The target is a prenyltransferase alpha-alpha toroid domain-containing protein from a Candidatus Bathyarchaeota archaeon.

Target sequence: MLLKETLDYVRACEKPYGGFTVVPNTSTPYMEHVYYGVSTLNLLGGRLKYPNQTTELVLKCQNANSGFARSDVGISTFEDTFYAVSILKTIEERWLFA

Starting minibinder: MEYLELFAKNMGFDPDLLKQAEENPEKFLKFVEILPEKLLKIFVKNFASGMKRYLGSGGAEKVKKNFIALLDENDVENKELIKKILQ

Structure prediction before any mutation:
């Protein structure tokens, strides 16, 4: 698989309201897919089109116990919290302040 | 970024999060490994306090021993710091 083709596919999954889906034609981003999209762009030297919107999406998934769920409805898990923290750290360090 | 400090503190008082860490210590270990040292100290300290609070000293000691064994099995980068905090 060529790196350009991978980058083009990941960018096709990025949503203007924030986040990523697993395929371009679906609309609901889940935390795992957002994590993989952000991580892939970071590794390949790409940039988010919608970093503020993705940050807002991730923060909407935070519950009262300060952990994160897979969506804006759900229970907090360590996996989704790991994904959310990694996403927010990447966006803050690479794309909001660079 | 202060939201992780709140999560670390709330974990110590949240039985459901503590149960997740007890049942899936490998997943908790993966989470702790990505934390900056400041947050790692806060998280591990509140984990230890939470286990003692909800399981008592005996139950907390059992969980501590299991977690230390995982640190050694996985050769965790900050394992000596984590062990010191757990003692």
């Amino acid at each position: 698989m060529l790196l350009k083709e991978t980058l083009d596919y990941v960018r096709a999954c990025e949503k203007p309201y924030g986040g990523f889906t697993v395929v371009p034609n679906t609309s609901t981003p889940y935390m795992e897919h957002v994590y993989y999209g952000v991580s892939t762009l970071n590794l390949l030297g790409g940039r988010l089109k919608y970093p503020n919107q993705t940050t807002e999406l991730v923060l909407k998934c935070q519950n009262a116990n300060s952990g994160f769920a897979r969506s804006d409805v759900g229970i907090s898990t360590f996996e989704d919290t790991f994904y959310a923290v990694s996403i927010l750290k990447t966006i803050e360090e690479r794309w909001l302040f660079a | 970024m202060e939201y992780l400090e709140l999560f670390a503190k709330n974990m110590g008082f949240d039985p459901d999060l503590l149960k997740q860490a007890e049942e899936n210590p490998e997943k908790f270990l993966k989470f702790v490994e990505i934390l900056p040292e400041k947050l790692l100290k806060i998280f591990v300290k509140n984990f230890a306090s939470g286990m003692k609070r909800y399981l008592g000293s005996g139950g907390a000691e059992k969980v501590k021993k299991n977690f230390i064994a995982l640190l050694d099995e996985n050769d965790v980068e900050n394992k000596e710091l984590i062990k010191k905090i757990l003692q």

All structures and changes in binding described here were predicted by computation, and none was checked by experiment.

## Phe7→Leu

The first candidate carried Phe7→Leu, which was predicted to be tolerated. In the binder's first helix, Phe7 had rested against the target's Ser66, Gly67, Phe78 and Thr81. Leucine kept Ser66 and Thr81 and reached Phe68 instead of the other two. The binder's Met11 picked up Gly67 and Thr81, perhaps compensating for the missing ring. With no net gain, the starting design remained the best so far.

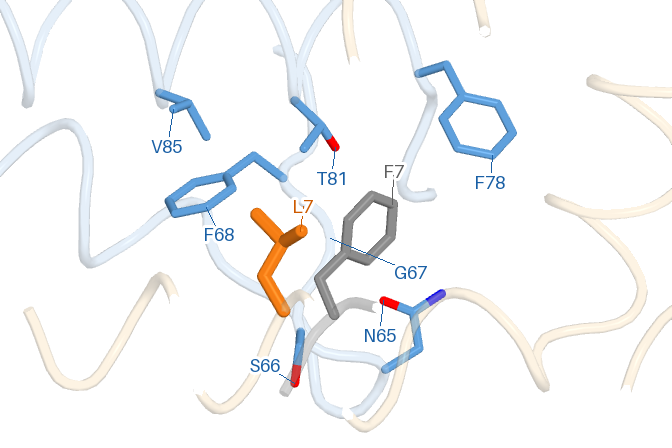
Phe7→Leu near the target's Ser66, Phe68, Phe78 and Thr81, with the old side chain gray, the new one orange and target residues blue. Only one of the repeated predictions is pictured each time, with dashes for its possible hydrogen bonds; only those that persist from model to model count as bonds in the text.

## Leu17→Gln

Leu17→Gln, in the binder's second helix, scored below the starting design. Leucine had only grazed the target's Asn65 and Phe78, yet the glutamine variant could not be placed reliably on the target. Such faint contacts do not explain the setback.

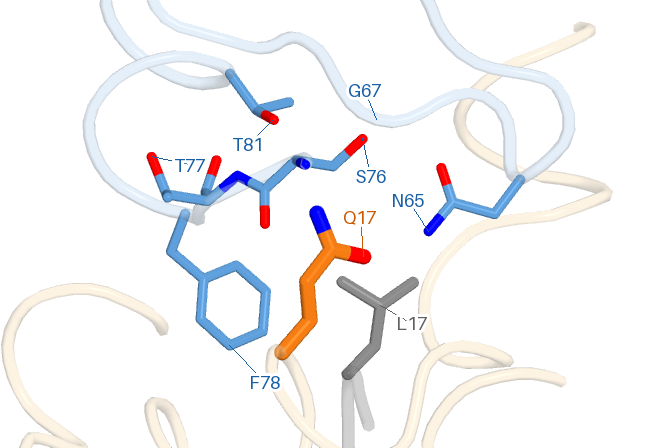
Leu17→Gln beside the target's Asn65, Ser76, Thr77 and Phe78.

## Met1→Trp

With Met1→Trp, the modelled interface deteriorated. The binder's terminal methionine had lain along the target's Lys89 and Glu92. A flexible chain can adapt to such long, charged neighbors, whereas a rigid indole may have fitted poorly. The variant's binding mode was uncertain.

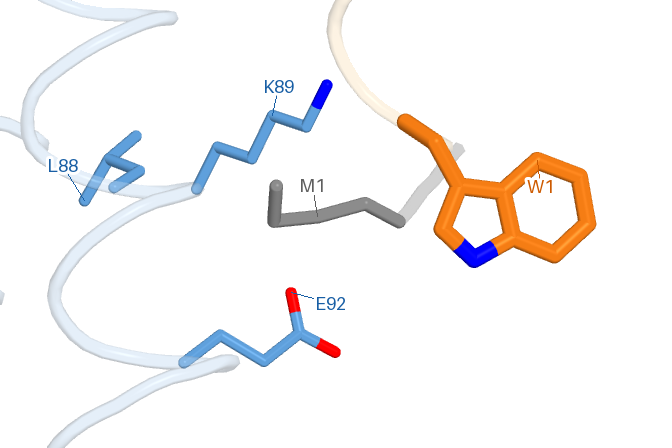
Met1→Trp near the target's Leu88, Lys89 and Glu92, with the variant laid onto the earlier design's pose.

## Lys27→Tyr

Lys27→Tyr, in the binder's third helix, scored level with the starting design and was not kept. Lysine had formed a salt bridge with the target's Glu79. Tyrosine gave that up, but still touched Glu79 and also reached the target's Phe82. The added packing plausibly offset the lost charge pair.

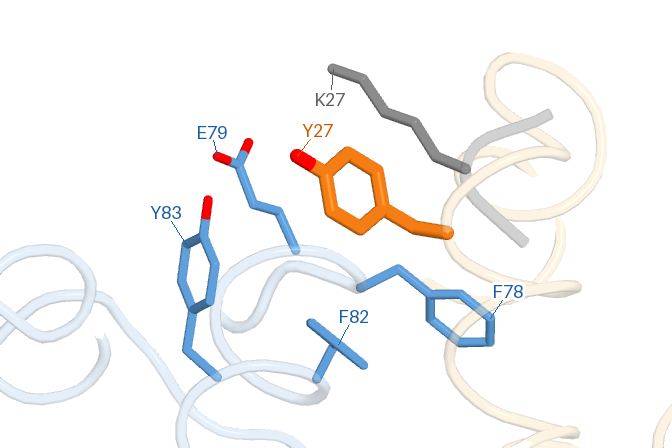
Lys27→Tyr beside the target's Phe78, Glu79 and Phe82.

## Phe7→Tyr

Phe7→Tyr was predicted to be damaging. It added only a hydroxyl to the ring nestled among the target's Ser66, Gly67, Phe78 and Thr81, but no dependable arrangement of the complex emerged. Since leucine had been accepted here, the site may suit nonpolar side chains while lacking room or a partner for a polar tip.

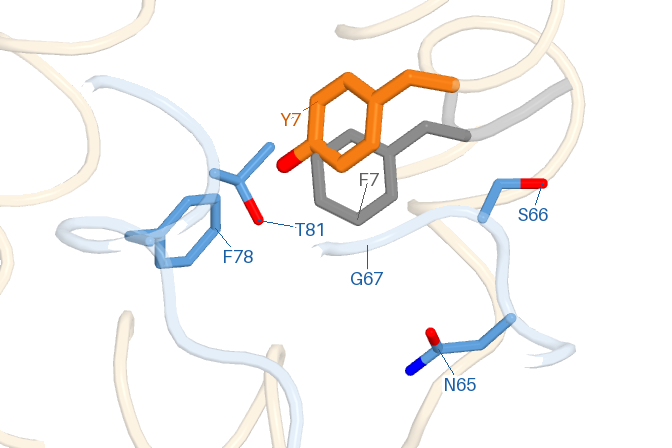
Phe7→Tyr among the target's Ser66, Gly67, Phe78 and Thr81.

## Leu4→Tyr

The candidate with Leu4→Tyr fell below the starting design. Leu4, in the binder's first helix, had leaned on the target's Val85. A large ring may have been awkward so close to that helix surface, although the modelled complex was too uncertain to show a clash.

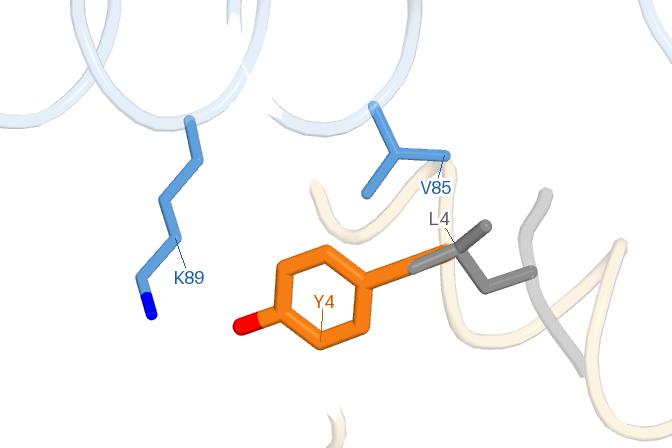
Leu4→Tyr next to the target's Val85 and Lys89.

## Asp14→Ser

The modelled interface also deteriorated with Asp14→Ser. From a binder loop, aspartate had touched the target's Asn65 and formed a hydrogen bond with it. Serine is shorter and uncharged, so it may have been unable to hold that amide as well. Where this variant would sit was unclear.

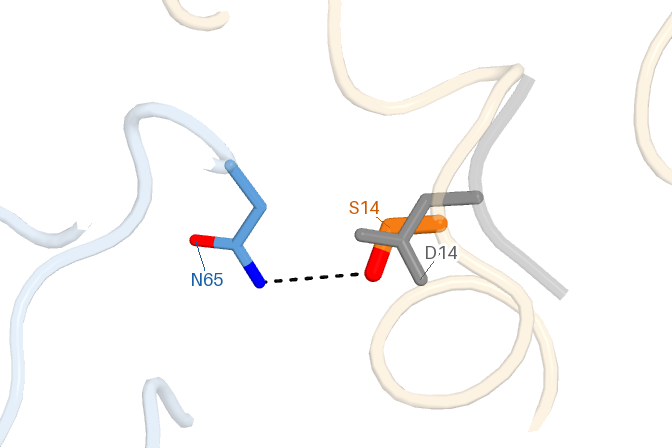
Asp14→Ser facing the target's Asn65.

## Phe28→Leu

Phe28→Leu made no appreciable difference to the prediction and was set aside. Both side chains contacted the target's Phe78 from the binder's third helix, though the binder's Phe7 lost touch with the target's Ser66 in the variant. A nonpolar group seemed sufficient at position 28, aromatic or not.

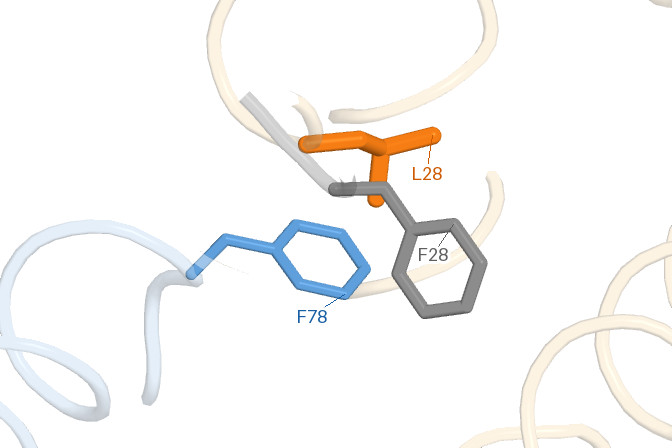
Phe28→Leu against the target's Phe78.

## Lys27→Ala

Lys27→Ala was predicted to be damaging, though with some doubt, and the binder's placement was unresolved. Like tyrosine, alanine could not form the salt bridge to the target's Glu79. Unlike tyrosine, it offered almost no surface in exchange, which may account for the difference.

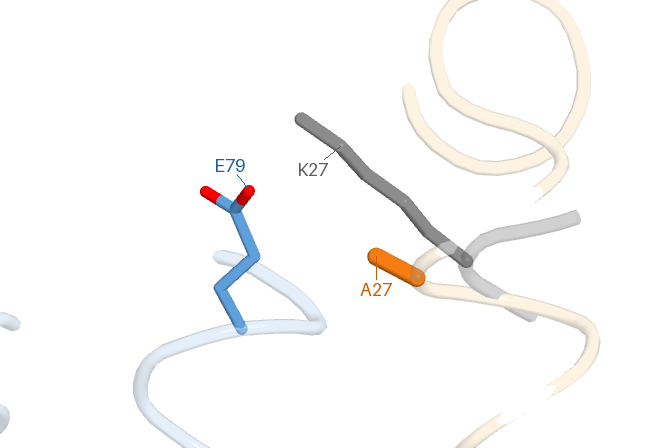
Lys27→Ala opposite the target's Glu79.

## Leu17→Ile

Leu17→Ile scored below the starting design and gave no trustworthy model of the complex. Isoleucine is as hydrophobic as leucine but branches closer to the backbone. Given how lightly leucine met the target's Asn65 and Phe78, its shape may have mattered more for the binder's own helix packing.

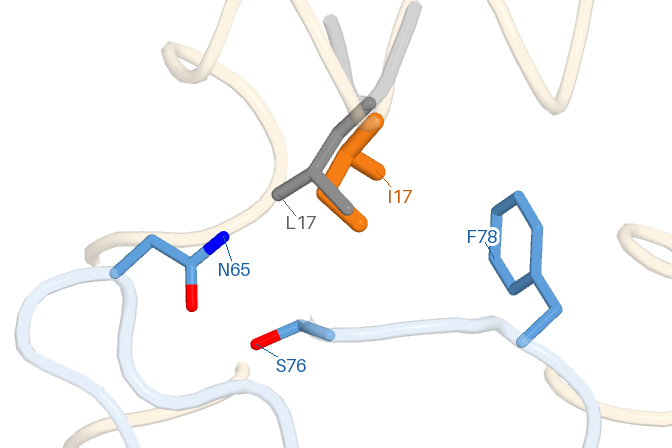
Leu17→Ile near the target's Asn65, Ser76 and Phe78.

## Phe31→Tyr

Under Phe31→Tyr, the modelled interface deteriorated. From the binder's third helix, Phe31 had covered a largely hydrophobic patch formed by the target's Phe78, Thr81, Phe82 and Val85. The variant had no well-defined position on the target, possibly because burying a hydroxyl in that patch was costly.

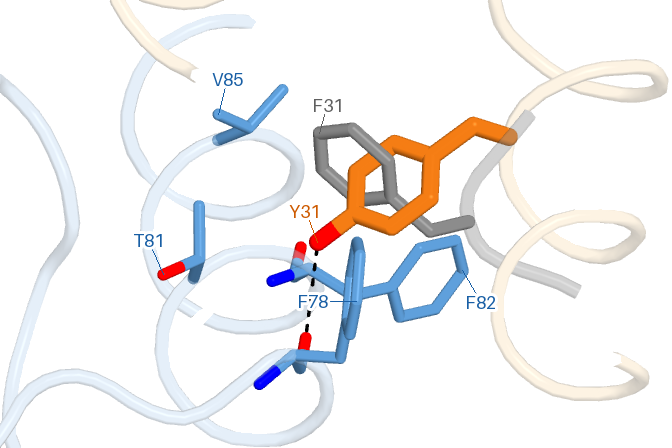
Phe31→Tyr over the target's Phe78, Thr81, Phe82 and Val85.

## Met1→Glu

Met1→Glu was predicted to be damaging, leaving the docking ambiguous. Glutamate might have paired with the target's Lys89, but methionine's other neighbor there, Glu92, would repel it. Together with the tryptophan result, this suggested that a slim, uncharged chain suited the spot.

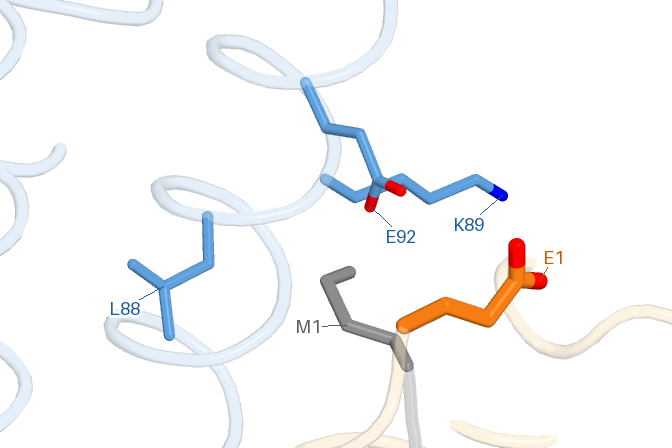
Met1→Glu near the target's Leu88, Lys89 and Glu92.

## Leu17→Ser

Leu17→Ser also scored below the starting design, with no reliable geometry for the complex. Serine removed most of the side chain that had brushed the target's Asn65 and Phe78. Glutamine, isoleucine and serine had now all fared worse, hinting that leucine's particular shape and nonpolar bulk helped organize this part of the binder.

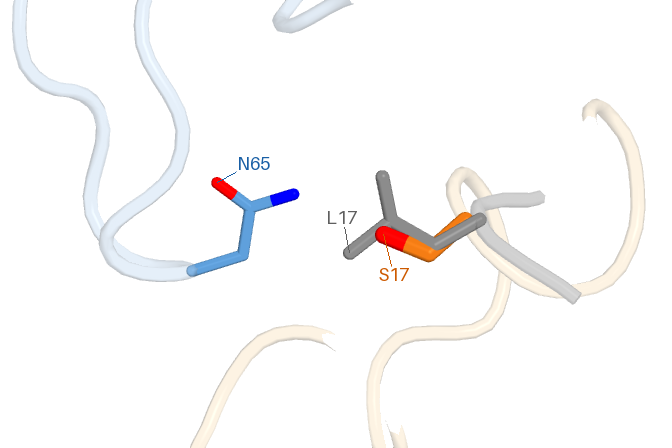
Leu17→Ser near the target's Asn65.

## Lys27→Leu

Lys27→Leu scored far above the starting design. The salt bridge to the target's Glu79 disappeared, but leucine stayed against that residue and also met the target's Phe78 and Phe82. Further along the binder's helix, Ile34 gained contact with the target's Val85 and Ser86.

An exposed salt bridge is often worth little, because water competes for both charges. Leucine probably gained more by covering the two aromatic rings. Alanine had little bulk to offer, and tyrosine had reached Phe82 but not Phe78. This candidate became the best design so far, and Leu27 was carried forward.

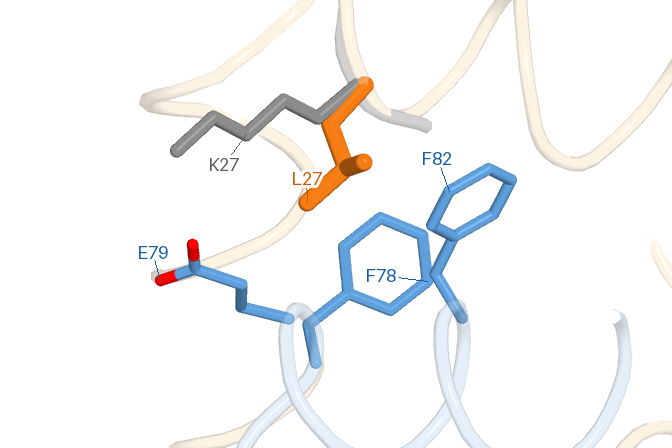
Lys27→Leu against the target's Phe78, Glu79 and Phe82, with the old binder laid onto the new pose.

## Gln20→Glu

Gln20→Glu scored far below the best design so far. In the binder's second helix, glutamine had rested on the target's Thr77 and formed a hydrogen bond to the backbone of Phe78. Glutamate has nearly the same shape, but loses the amide's ability to donate hydrogen bonds and brings negative charge near the target's Glu79. Either could have contributed, as the variant's placement was too doubtful to tell.

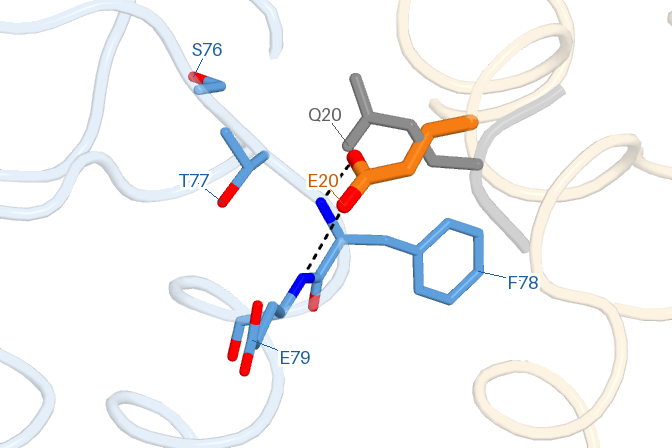
Gln20→Glu beside the target's Ser76, Thr77, Phe78 and Glu79.

## Phe31→Met

Phe31→Met was predicted to be damaging relative to the best design so far. Methionine retained the target's Phe78 and Phe82 but exchanged Val85 for Thr81. Elsewhere, the binder's Tyr3 lost its backbone hydrogen bond to the target's Gln62 and its contacts with Phe68 and Val85, while the binder's Asn10 and Asp14 gained some packing. With tyrosine also unfavorable, a flat, wholly nonpolar ring seemed to seat the binder best.

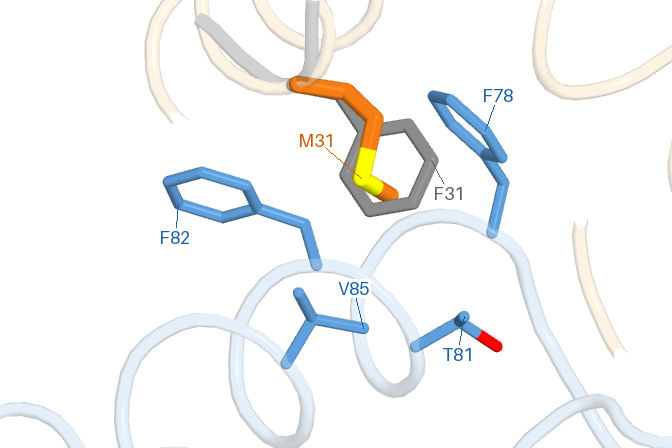
Phe31→Met over the target's Phe78, Thr81, Phe82 and Val85.

## Leu4→Asp

With Leu4→Asp, the modelled interface improved greatly over the best design so far. Leucine had touched the target's Val85, whereas aspartate lay against Lys89 and formed a salt bridge with it. The binder's Asn10 lost its hydrogen bond to the target's Ser66, but the mutation was kept.

A short acid near the start of a helix can both meet a neighboring lysine and complement the helix dipole. Tyrosine, tried before Leu27 was present, could have supplied neither benefit.

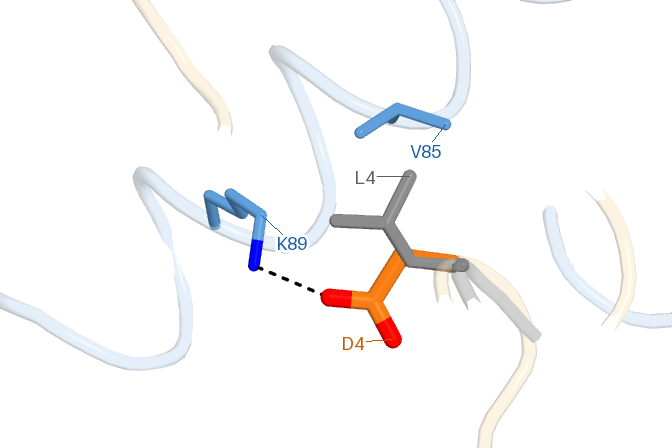
Leu4→Asp next to the target's Val85 and Lys89.

## What the target wants

The best design overall carried Leu4→Asp/Lys27→Leu. It scored far above the start, and its interface was predicted with confidence.

Final sequence: MEYDELFAKNMGFDPDLLKQAEENPELFLKFVEILPEKLLKIFVKNFASGMKRYLGSGGAEKVKKNFIALLDENDVENKELIKKILQ

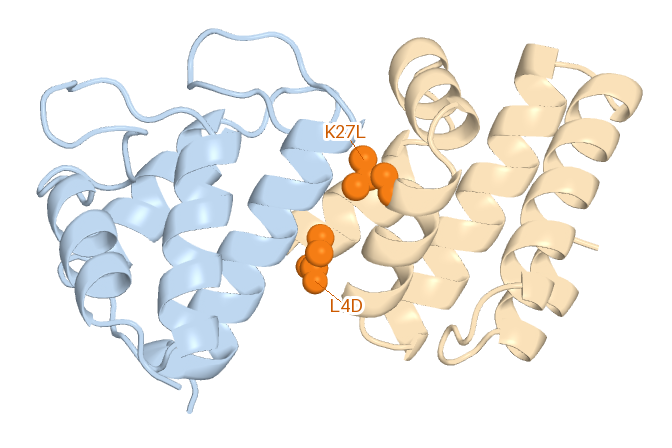
The final complex, with the target pale blue, the binder pale orange and the mutated side chains Asp4 and Leu27 as orange spheres.

The predictions favor nonpolar cover for the target's Phe78, Phe82 and Val85. On the binder, that means phenylalanine at 31, leucine at 27, and phenylalanine or leucine at 7, with either also accepted at 28. In the final model, the binder's Ile34 extended this cover, and Tyr3 spanned the target's Leu59, Phe68, Val85 and Leu88, with hydrogen bonds to Gln62 and Glu92.

Around that core, they favor specific polar partners from the binder: Asp4 for the target's Lys89, Asp14 for Asn65, and Gln20 for the Phe78 backbone. Leu17, which finally lay against the target's Ser76 and Thr77, outscored every replacement tried, as did Met1.

The predictions argue against tyrosine at binder positions 4, 7 and 31, methionine at 31, serine at 14, glutamate at 20 and probably alanine at 27. They also favor judging each charge pair by its surroundings: adding one at the target's Lys89 helped, while the one at Glu79 was better traded for hydrophobic contact.